# Reading a Histidine-Marked Site: A Minibinder against a Fructose-Transporter IIA Protein

Two histidines mark this site, one on a strand and one on a helix, with an arginine close by and greasy side chains around them. A binder here had to satisfy charge and hydrophobicity side by side. The target was the PTS fructose transporter subunit IIA from Lactobacillaceae, a family of proteins that relay phosphate through a histidine.

Target sequence: MTDLLTKAQINTNFSGSDQKEVLTKLANWAVELGIAVNAEQLVKDYQAREQESTTGFGNGIAIPHAKSNNIDHAAILVARGTTAVEWASLDDKPVNVWISLLVPDDQADTHLKLLAKLSRQLIHQDFIQLLQSGSADEIYTRITAIIS

Starting minibinder: DEEIIKEFLEEFKEFFDGPYADIVKEFIKEVLEEYKENGDLNRETIIRLVKMVVNFVKEIRKEKEEQ

Predicted complex (target, then binder):
Amino acid sequence: MTDLLTKAQINTNFSGSDQKEVLTKLANWAVELGIAVNAEQLVKDYQAREQESTTGFGNGIAIPHAKSNNIDHAAILVARGTTAVEWASLDDKPVNVWISLLVPDDQADTHLKLLAKLSRQLIHQDFIQLLQSGSADEIYTRITAIIS
Amino acid sequence: DEEIIKEFLEEFKEFFDGPYADIVKEFIKEVLEEYKENGDLNRETIIRLVKMVVNFVKEIRKEKEEQ
């Protein structure tokens, strides 16, 4: 069974000073976990996606995502930091939580389904508060339930 | 605020045909059901949600056409 999210894919002590640094750290993390092959290419994949339209939902949350042949299997990374970073969010506020969706190039359907499931939950204030202040275990349990 | 939701559905109906249409229709159906069942949801949040998903669908359709 290939899990989209494991506890090793949640970091509630994440840091970054700007969008490029955050995306670079997410890319390095994906390579360390074996989700992607080339970190520099994954940064480019993230950036190309951000140039098309913002991934910043609002309420401190962004959903940076990439679809690429550089990605070995579908996966989710969850990162939370204490310093908010500018992300051109739809509510014009910076973000400190990143839910990153990574899918292989031939899985656009999977990518859209995951984005739809996760983004729909962002209308619920208790989910936003869980992302902002919950434990890694609580985040893991909730997101695993959303995507099952 | 049902009027604004209806206007968004009409705005997005171009996505009801073509690539990813089934996923888009199911997403909108689920959002509307949630909106009807949950009295605490506000319109601005629903608008942001729909915009984020529709913007993504626009981009992946564009990529498919260019390939």
């Amino acid at each position: 069974m290939t899990d989209l999210l494991t506890k090793a894919q949640i970091n509630t002590n994440f840091s970054g000073s700007d969008q490029k640094e955050v995306l670079t750290k997410l890319a390095n993390w994906a390579v360390e976990l074996g989700i992607a092959v080339n970190a520099e290419q994954l940064v480019k994949d993230y950036q190309a996606r951000e140039q098309e339209s913002t991934t910043g939902f609002g309420n401190g949350i962004a959903i940076p995502h990439a679809k690429s042949n550089n990605i070995d299997h579908a996966a989710i990374l969850v990162a939370r930091g204490t310093t908010a970073v500018e992300w051109a969010s739809l509510d014009d506020k910076p973000v400190n939580v990143w839910i990153s969706l990574l899918v292989p190039d031939d899985q656009a359907d999977t990518h859209l389904k995951l984005l739809a499931k996760l983004s729909r939950q962002l209308i619920h204030q208790d989910f936003i508060q869980l992302l902002q202040s919950g434990s890694a275990d609580e985040i893991y349990t909730r997101i695993t339930a959303i995507i099952s | 605020d049902e009027e604004i939701i209806k206007e968004f559905l009409e705005e997005f109906k171009e996505f009801f045909d073509g690539p990813y249409a089934d996923i888009v229709k199911e997403f909108i159906k689920e959002v509307l059901e949630e909106y009807k069942e949950n009295g605490d949801l506000n319109r601005e949040t629903i608008i942001r949600l729909v915009k984020m998903v529709v913007n993504f669908v626009k981009e992946i359709r564009k990529e498919k056409e260019e390939q």

The histidines were target H65 and H111. Binder helices 2 and 3 covered them. On helix 3, binder F56 lay against both histidines and target L112 and L115, while M52 reached target T55, F57 and L90. On helix 2, binder Y20, I23 and F27 met target helix residues from A108 to A116, and E30 and E34 paired with target R120. Structures and binding changes alike were computed predictions, never checked by experiment.

Each mutant below is compared with the template, the best design so far.

## V31->K and I46->V

This double mutant was predicted to bind far worse, and the template stayed as it was. Binder V31, on helix 2, had lain against target R120; I46, on helix 3, had only grazed target I123. The model gave the mutant no dependable pose, so its new contacts cannot be described. A likely reason is that K31 brought a positive charge towards R120, itself positive.

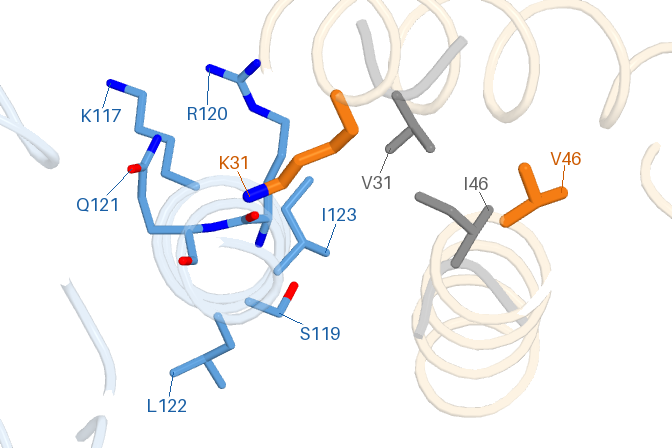
The mutations V31->K and I46->V, laid onto the earlier design's pose, near target R120 and I123, with the old side chains gray, the new ones orange and the target's residues blue. In every panel, a dashed line is a polar contact in that particular model; a bond that most other predictions lack is treated as absent in the text.

## F27->M, E30->I and E59->R

The triple mutant ranked far worse, leaving the template unchanged. On helix 2, binder F27 had touched target A116 and E30 had formed a salt bridge with target R120. On helix 3, E59 had sat beside target E52, negative next to negative. No trustworthy pose emerged. I30 could not have kept the salt bridge, which probably hurt, though the three effects cannot be separated.

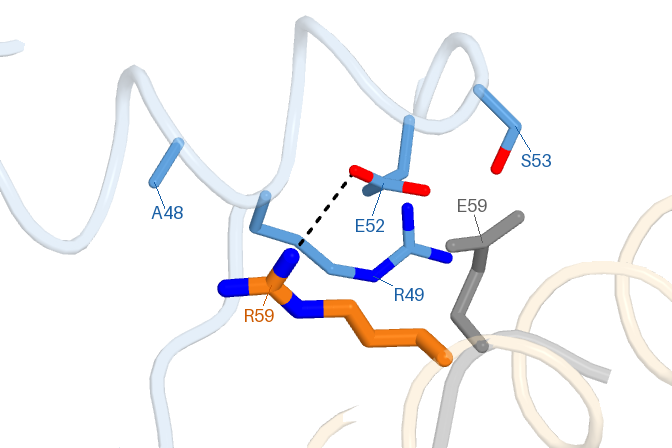
The mutation E59->R beside target R49 and E52.

## R48->K and M52->F

By the model, this mutant was more likely to bind, and it became the template. Both residues sat on helix 3. Binder R48 had hydrogen-bonded through its side chain to the backbone of target F57 and touched L90 and D91; K48 kept only a faint contact with L90. F52 held M52's contacts with target T55, F57 and L90 and added I63. Elsewhere, binder L49 gained F57, V53 gained A116 and F56 gained R49. The aromatic ring probably suited this largely hydrophobic pocket well enough to offset what K48 gave up.

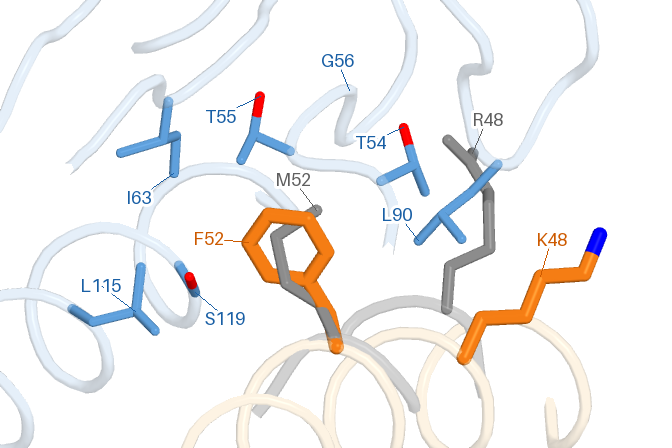
The mutations M52->F and R48->K near target T55, I63 and L90.

## I23->R, L49->K and F56->W

The modelled interaction became far weaker, and the template was kept. Binder I23 had met target D109, L112 and K113; L49 had lain across F57, S119, R120 and I123; F56 had touched R49, both histidines, L112 and L115. The new arrangement could not be read with confidence. Two hydrophobic side chains had become positive, and K49 would have faced target R120, a plausible source of repulsion. The larger W56 cannot be judged separately.

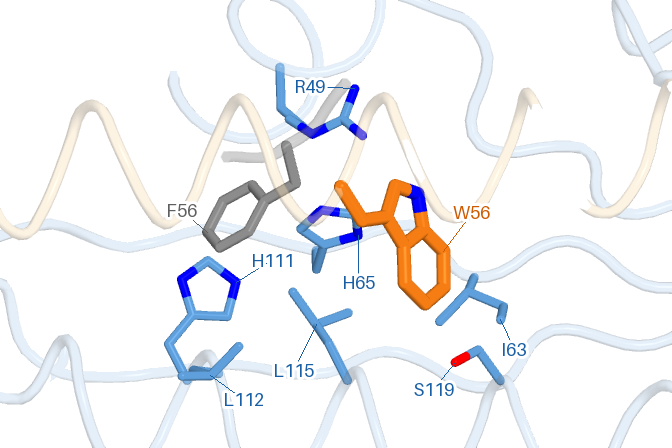
The mutation F56->W among target R49, H65, H111, L112 and L115.

## E34->T and E59->N

This pair was predicted to bind far worse, so the template did not change. Binder E34, near the end of helix 2, had hydrogen-bonded to target H124, and E59 had rested against target E52. Neither new side chain had a reliable modelled position. Both mutations removed a negative charge; losing it at position 34, close to target R120, may have mattered more than losing it beside E52.

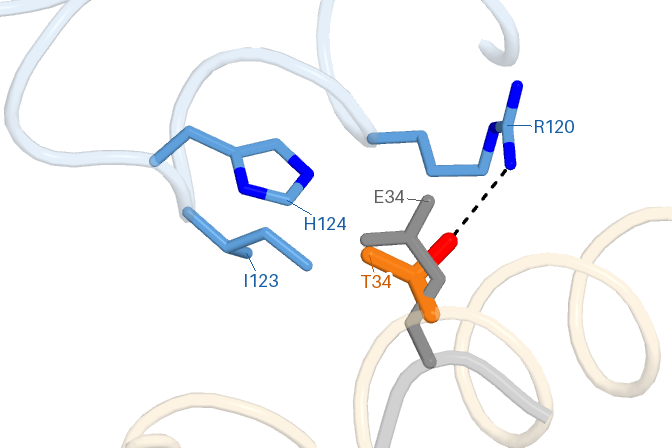
The mutation E34->T near target R120 and H124.

## L41->G and F52->I

The mutant ranked far worse, and the template was retained. Binder L41, in the loop between helices, had touched target I123, while F52 had filled the pocket of T55, F57, I63 and L90. No settled complex was predicted. G41 had no side chain to offer I123, and I52 was smaller than phenylalanine and lacked its ring, so lost hydrophobic contact is a reasonable inference.

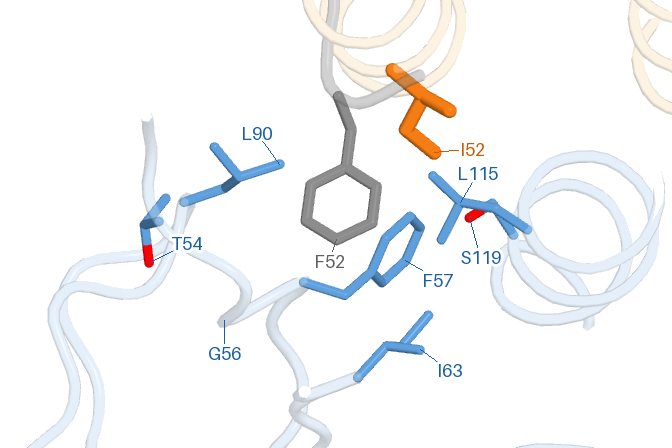
The mutation F52->I, laid onto the earlier design's pose, near target F57, I63 and L90.

## E30->A, L49->F and E59->Q

By the model, the triple mutant was far less likely to bind, and the template carried on. Binder E30 had paired with target R120, L49 had covered F57, S119, R120 and I123, and E59 had lain by E52. The mutant's own contacts remained undefined. A30 could not form a salt bridge, which probably contributed; whether F49 was too bulky was left open.

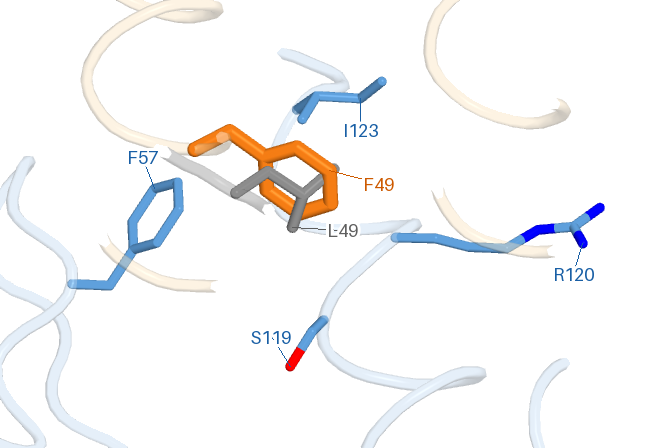
The mutation L49->F near target F57, S119, R120 and I123.

## E30->R, I60->M and K62->T

This mutant was predicted to bind worse, and the template remained in place. Here the contacts could be compared. Binder E30's salt bridge with target R120 gave way to R30, positive against positive. M60 still touched target A108 and L112, as I60 had. K62's salt bridge with target E52 disappeared, T62 having no steady partner, and binder V53 lost A116. The reversed charge at position 30 and the lost pair at 62 together offer a likely explanation.

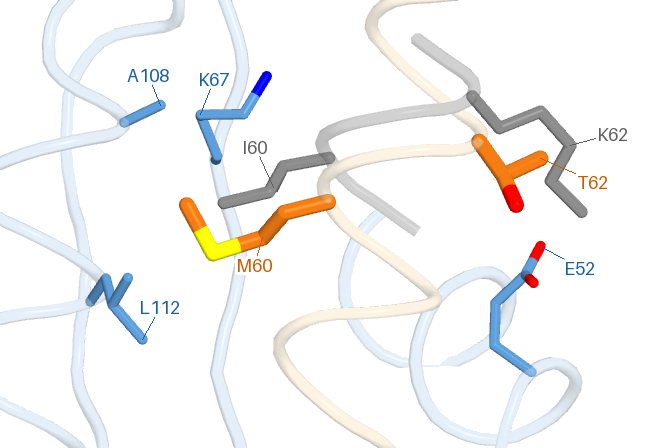
The mutations I60->M and K62->T near target E52, K67, A108 and L112.

## L41->M, F52->E and F56->N

The modelled interaction weakened greatly, and the template stood. Binder L41 had touched target I123, F52 had occupied the pocket of T55, F57, I63 and L90, and F56 had lain against R49, H65, H111, L112 and L115. The model could not place the mutant convincingly. E52 put a charge where the surroundings were mostly hydrophobic, a probable penalty, but the other two mutations may have added to it.

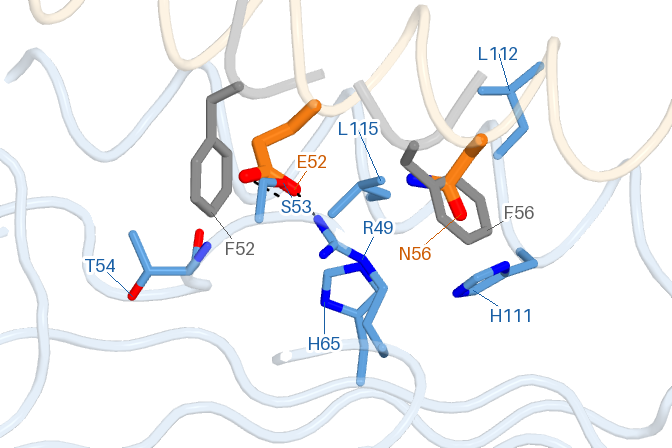
The mutations F52->E and F56->N near target R49, H65, H111 and L112.

## F27->L, F52->Y and E63->N

This mutant ranked far worse, so the template was not replaced. Binder F27 had touched target A116, and F52 had sat among T55, F57, I63 and L90. E63, on helix 3, had formed a salt bridge with K67 while lying near the like-charged D105. No firm pose supported new contacts. N63 gave up the charge that had paired with K67, a likely cost whose share could not be isolated.

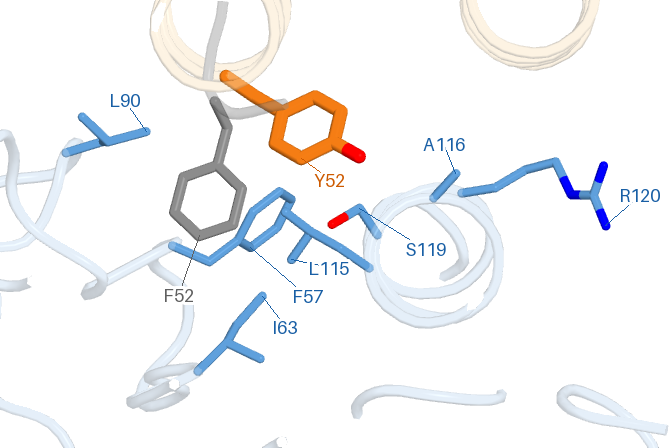
The mutation F52->Y near target F57, I63 and L90.

## E59->R and I60->Q

The double mutant was less likely to bind, by the model, and the template was kept. Binder R59 turned a like-charge contact with target E52 into a salt bridge. Next to it, however, I60 had touched A108 and L112, whereas Q60 only brushed K67 and A108. The gain in charge pairing apparently did not make up for a polar side chain on a hydrophobic patch.

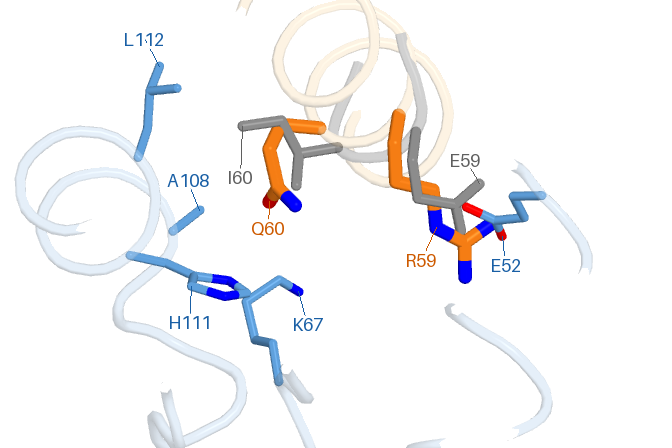
The mutations E59->R and I60->Q near target E52, K67, A108 and L112.

## E34->N, F52->Y and K62->Y

The triple mutant was predicted to bind far worse, and the template went forward unaltered. Binder E34 had hydrogen-bonded to target H124, F52 had filled its pocket, and K62 had paired with E52. The mutant's interface could not be resolved. N34 and Y62 both lacked the charge of the residues they replaced, so weakened electrostatics are a fair inference, with Y52's extra hydroxyl a further possible burden.

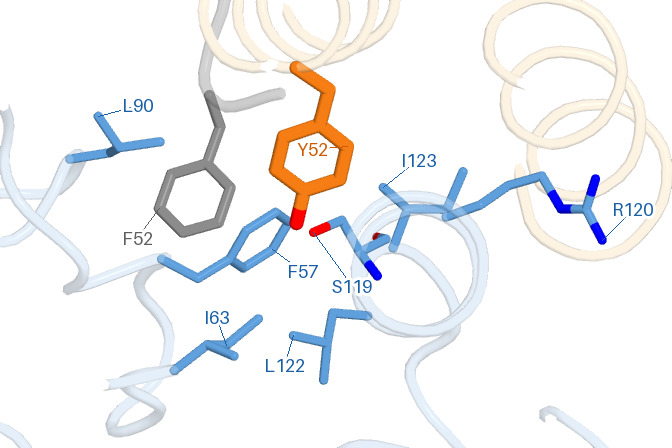
The mutation F52->Y, laid onto the earlier design's pose, near target F57, I63 and L90.

## Y20->K and K62->M

This mutant ranked far worse, and the template held. Binder Y20, on helix 2, had lain against target A108, D109 and L112; K62 had formed a salt bridge with E52. Neither replacement had a dependable modelled contact. K20 lacked the aromatic ring that had covered A108 and L112, and M62 could not pair with E52. Either loss may have contributed.

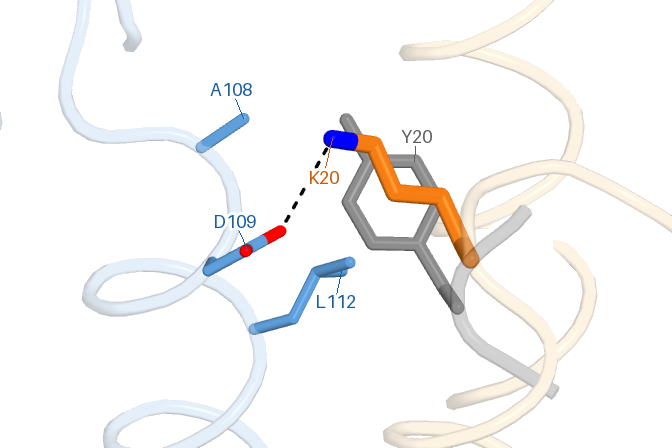
The mutation Y20->K near target A108, D109 and L112.

## F27->N and E30->P

The modelled interaction was far weaker, leaving the template in force. Binder F27 had touched target A116, and E30 had paired with R120, both from helix 2. No credible pose was obtained. Proline is a poor fit within a helix, so P30 may have disturbed helix 2 as well as removing the salt bridge.

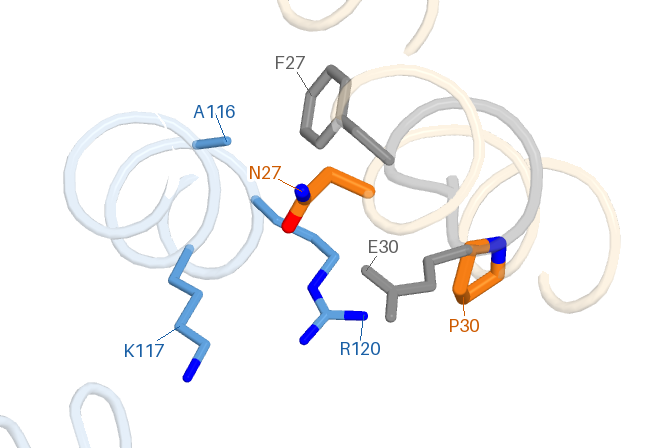
The mutations F27->N and E30->P near target A116 and R120.

## D22->P, F56->E and E59->R

This mutant was predicted to bind better and became the template. Binder D22 had no steady target contact, nor did P22. E56 kept F56's contacts with H65, H111, L112 and L115 while adding a salt bridge with R49 and hydrogen bonds to both histidines. R59 touched R49 and E52, though it lay near R49's like charge. Binder I60 gained K67, and N55 lost S53. The acid's match to R49 and the histidines probably helped, but its effect was not isolated.

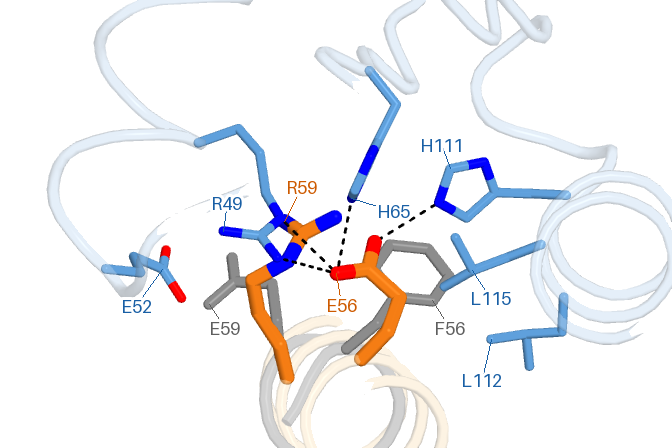
The mutations F56->E and E59->R near target R49, E52, H65 and H111.

## E34->D and E56->D

The double mutant ranked better and became the template. Binder D34 kept the salt bridge with target R120 but lost E34's contacts with H124. D56 retained the salt bridge with R49 and the hydrogen bonds to H65 and H111, yet no longer lay against H111 or L112. Binder V31 also lost R120. The key charge pairs survived, but these contacts do not explain the improvement.

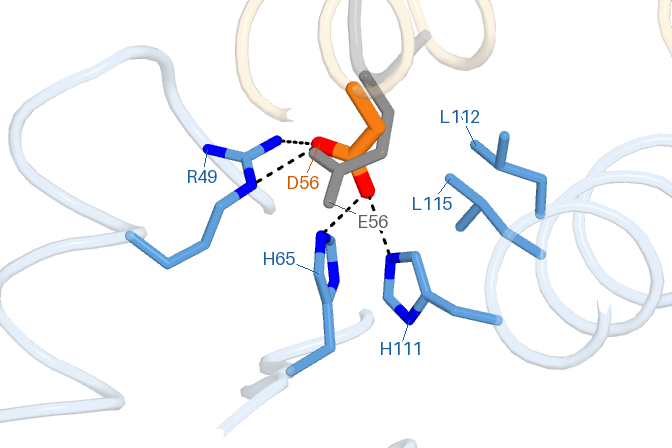
The mutation E56->D near target R49, H65, H111, L112 and L115.

## The final design

That last template was the best design overall, predicted to bind far better than the start. It carried D22->P, E34->D, R48->K, M52->F, F56->D and E59->R.

Final minibinder: DEEIIKEFLEEFKEFFDGPYAPIVKEFIKEVLEDYKENGDLNRETIIKLVKFVVNDVKRIRKEKEEQ

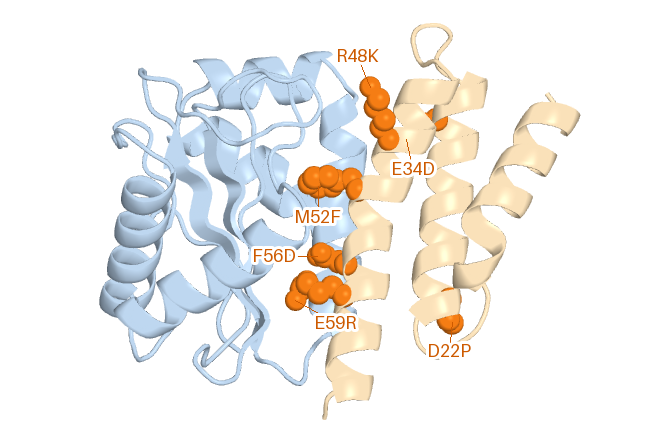
The whole final complex, with the target pale blue, the binder pale orange and the side chains that differ from the start shown as orange spheres.

## What this target wanted from a binder

The predictions favored an acid at binder position 56, facing target R49, H65 and H111. Glutamate and then aspartate appeared there in improved designs, while tryptophan and asparagine appeared only in poor ones. At position 52, they favored phenylalanine for the pocket of F57, I63 and L90; isoleucine, tyrosine and glutamate all came in mutants that ranked far worse.

Around target R120, acids at binder positions 30 and 34 were the consistent choice. Neutral replacements at either position, and arginine at 30, accompanied losses. Hydrophobic side chains suited positions 23, 27, 41, 49 and 60, with aromatic Y20 beside them. Even conservative changes at 27, 41 and 49 occurred in failed combinations, so those positions deserved caution. E63 was best left to pair with K67.

Position 59 was less clear: arginine appeared in both better and worse mutants, so its value seemed to depend on its companions. K62 paired with E52 in earlier templates, and every mutant that replaced it ranked worse, but that pair was absent from the final interface.

The predictions therefore advised against adding positive charge near R120, placing polar groups in the hydrophobic pocket, or giving up an established charge pair without a replacement. Because every mutant combined mutations, these are preferences drawn from patterns, not proven effects of single residues.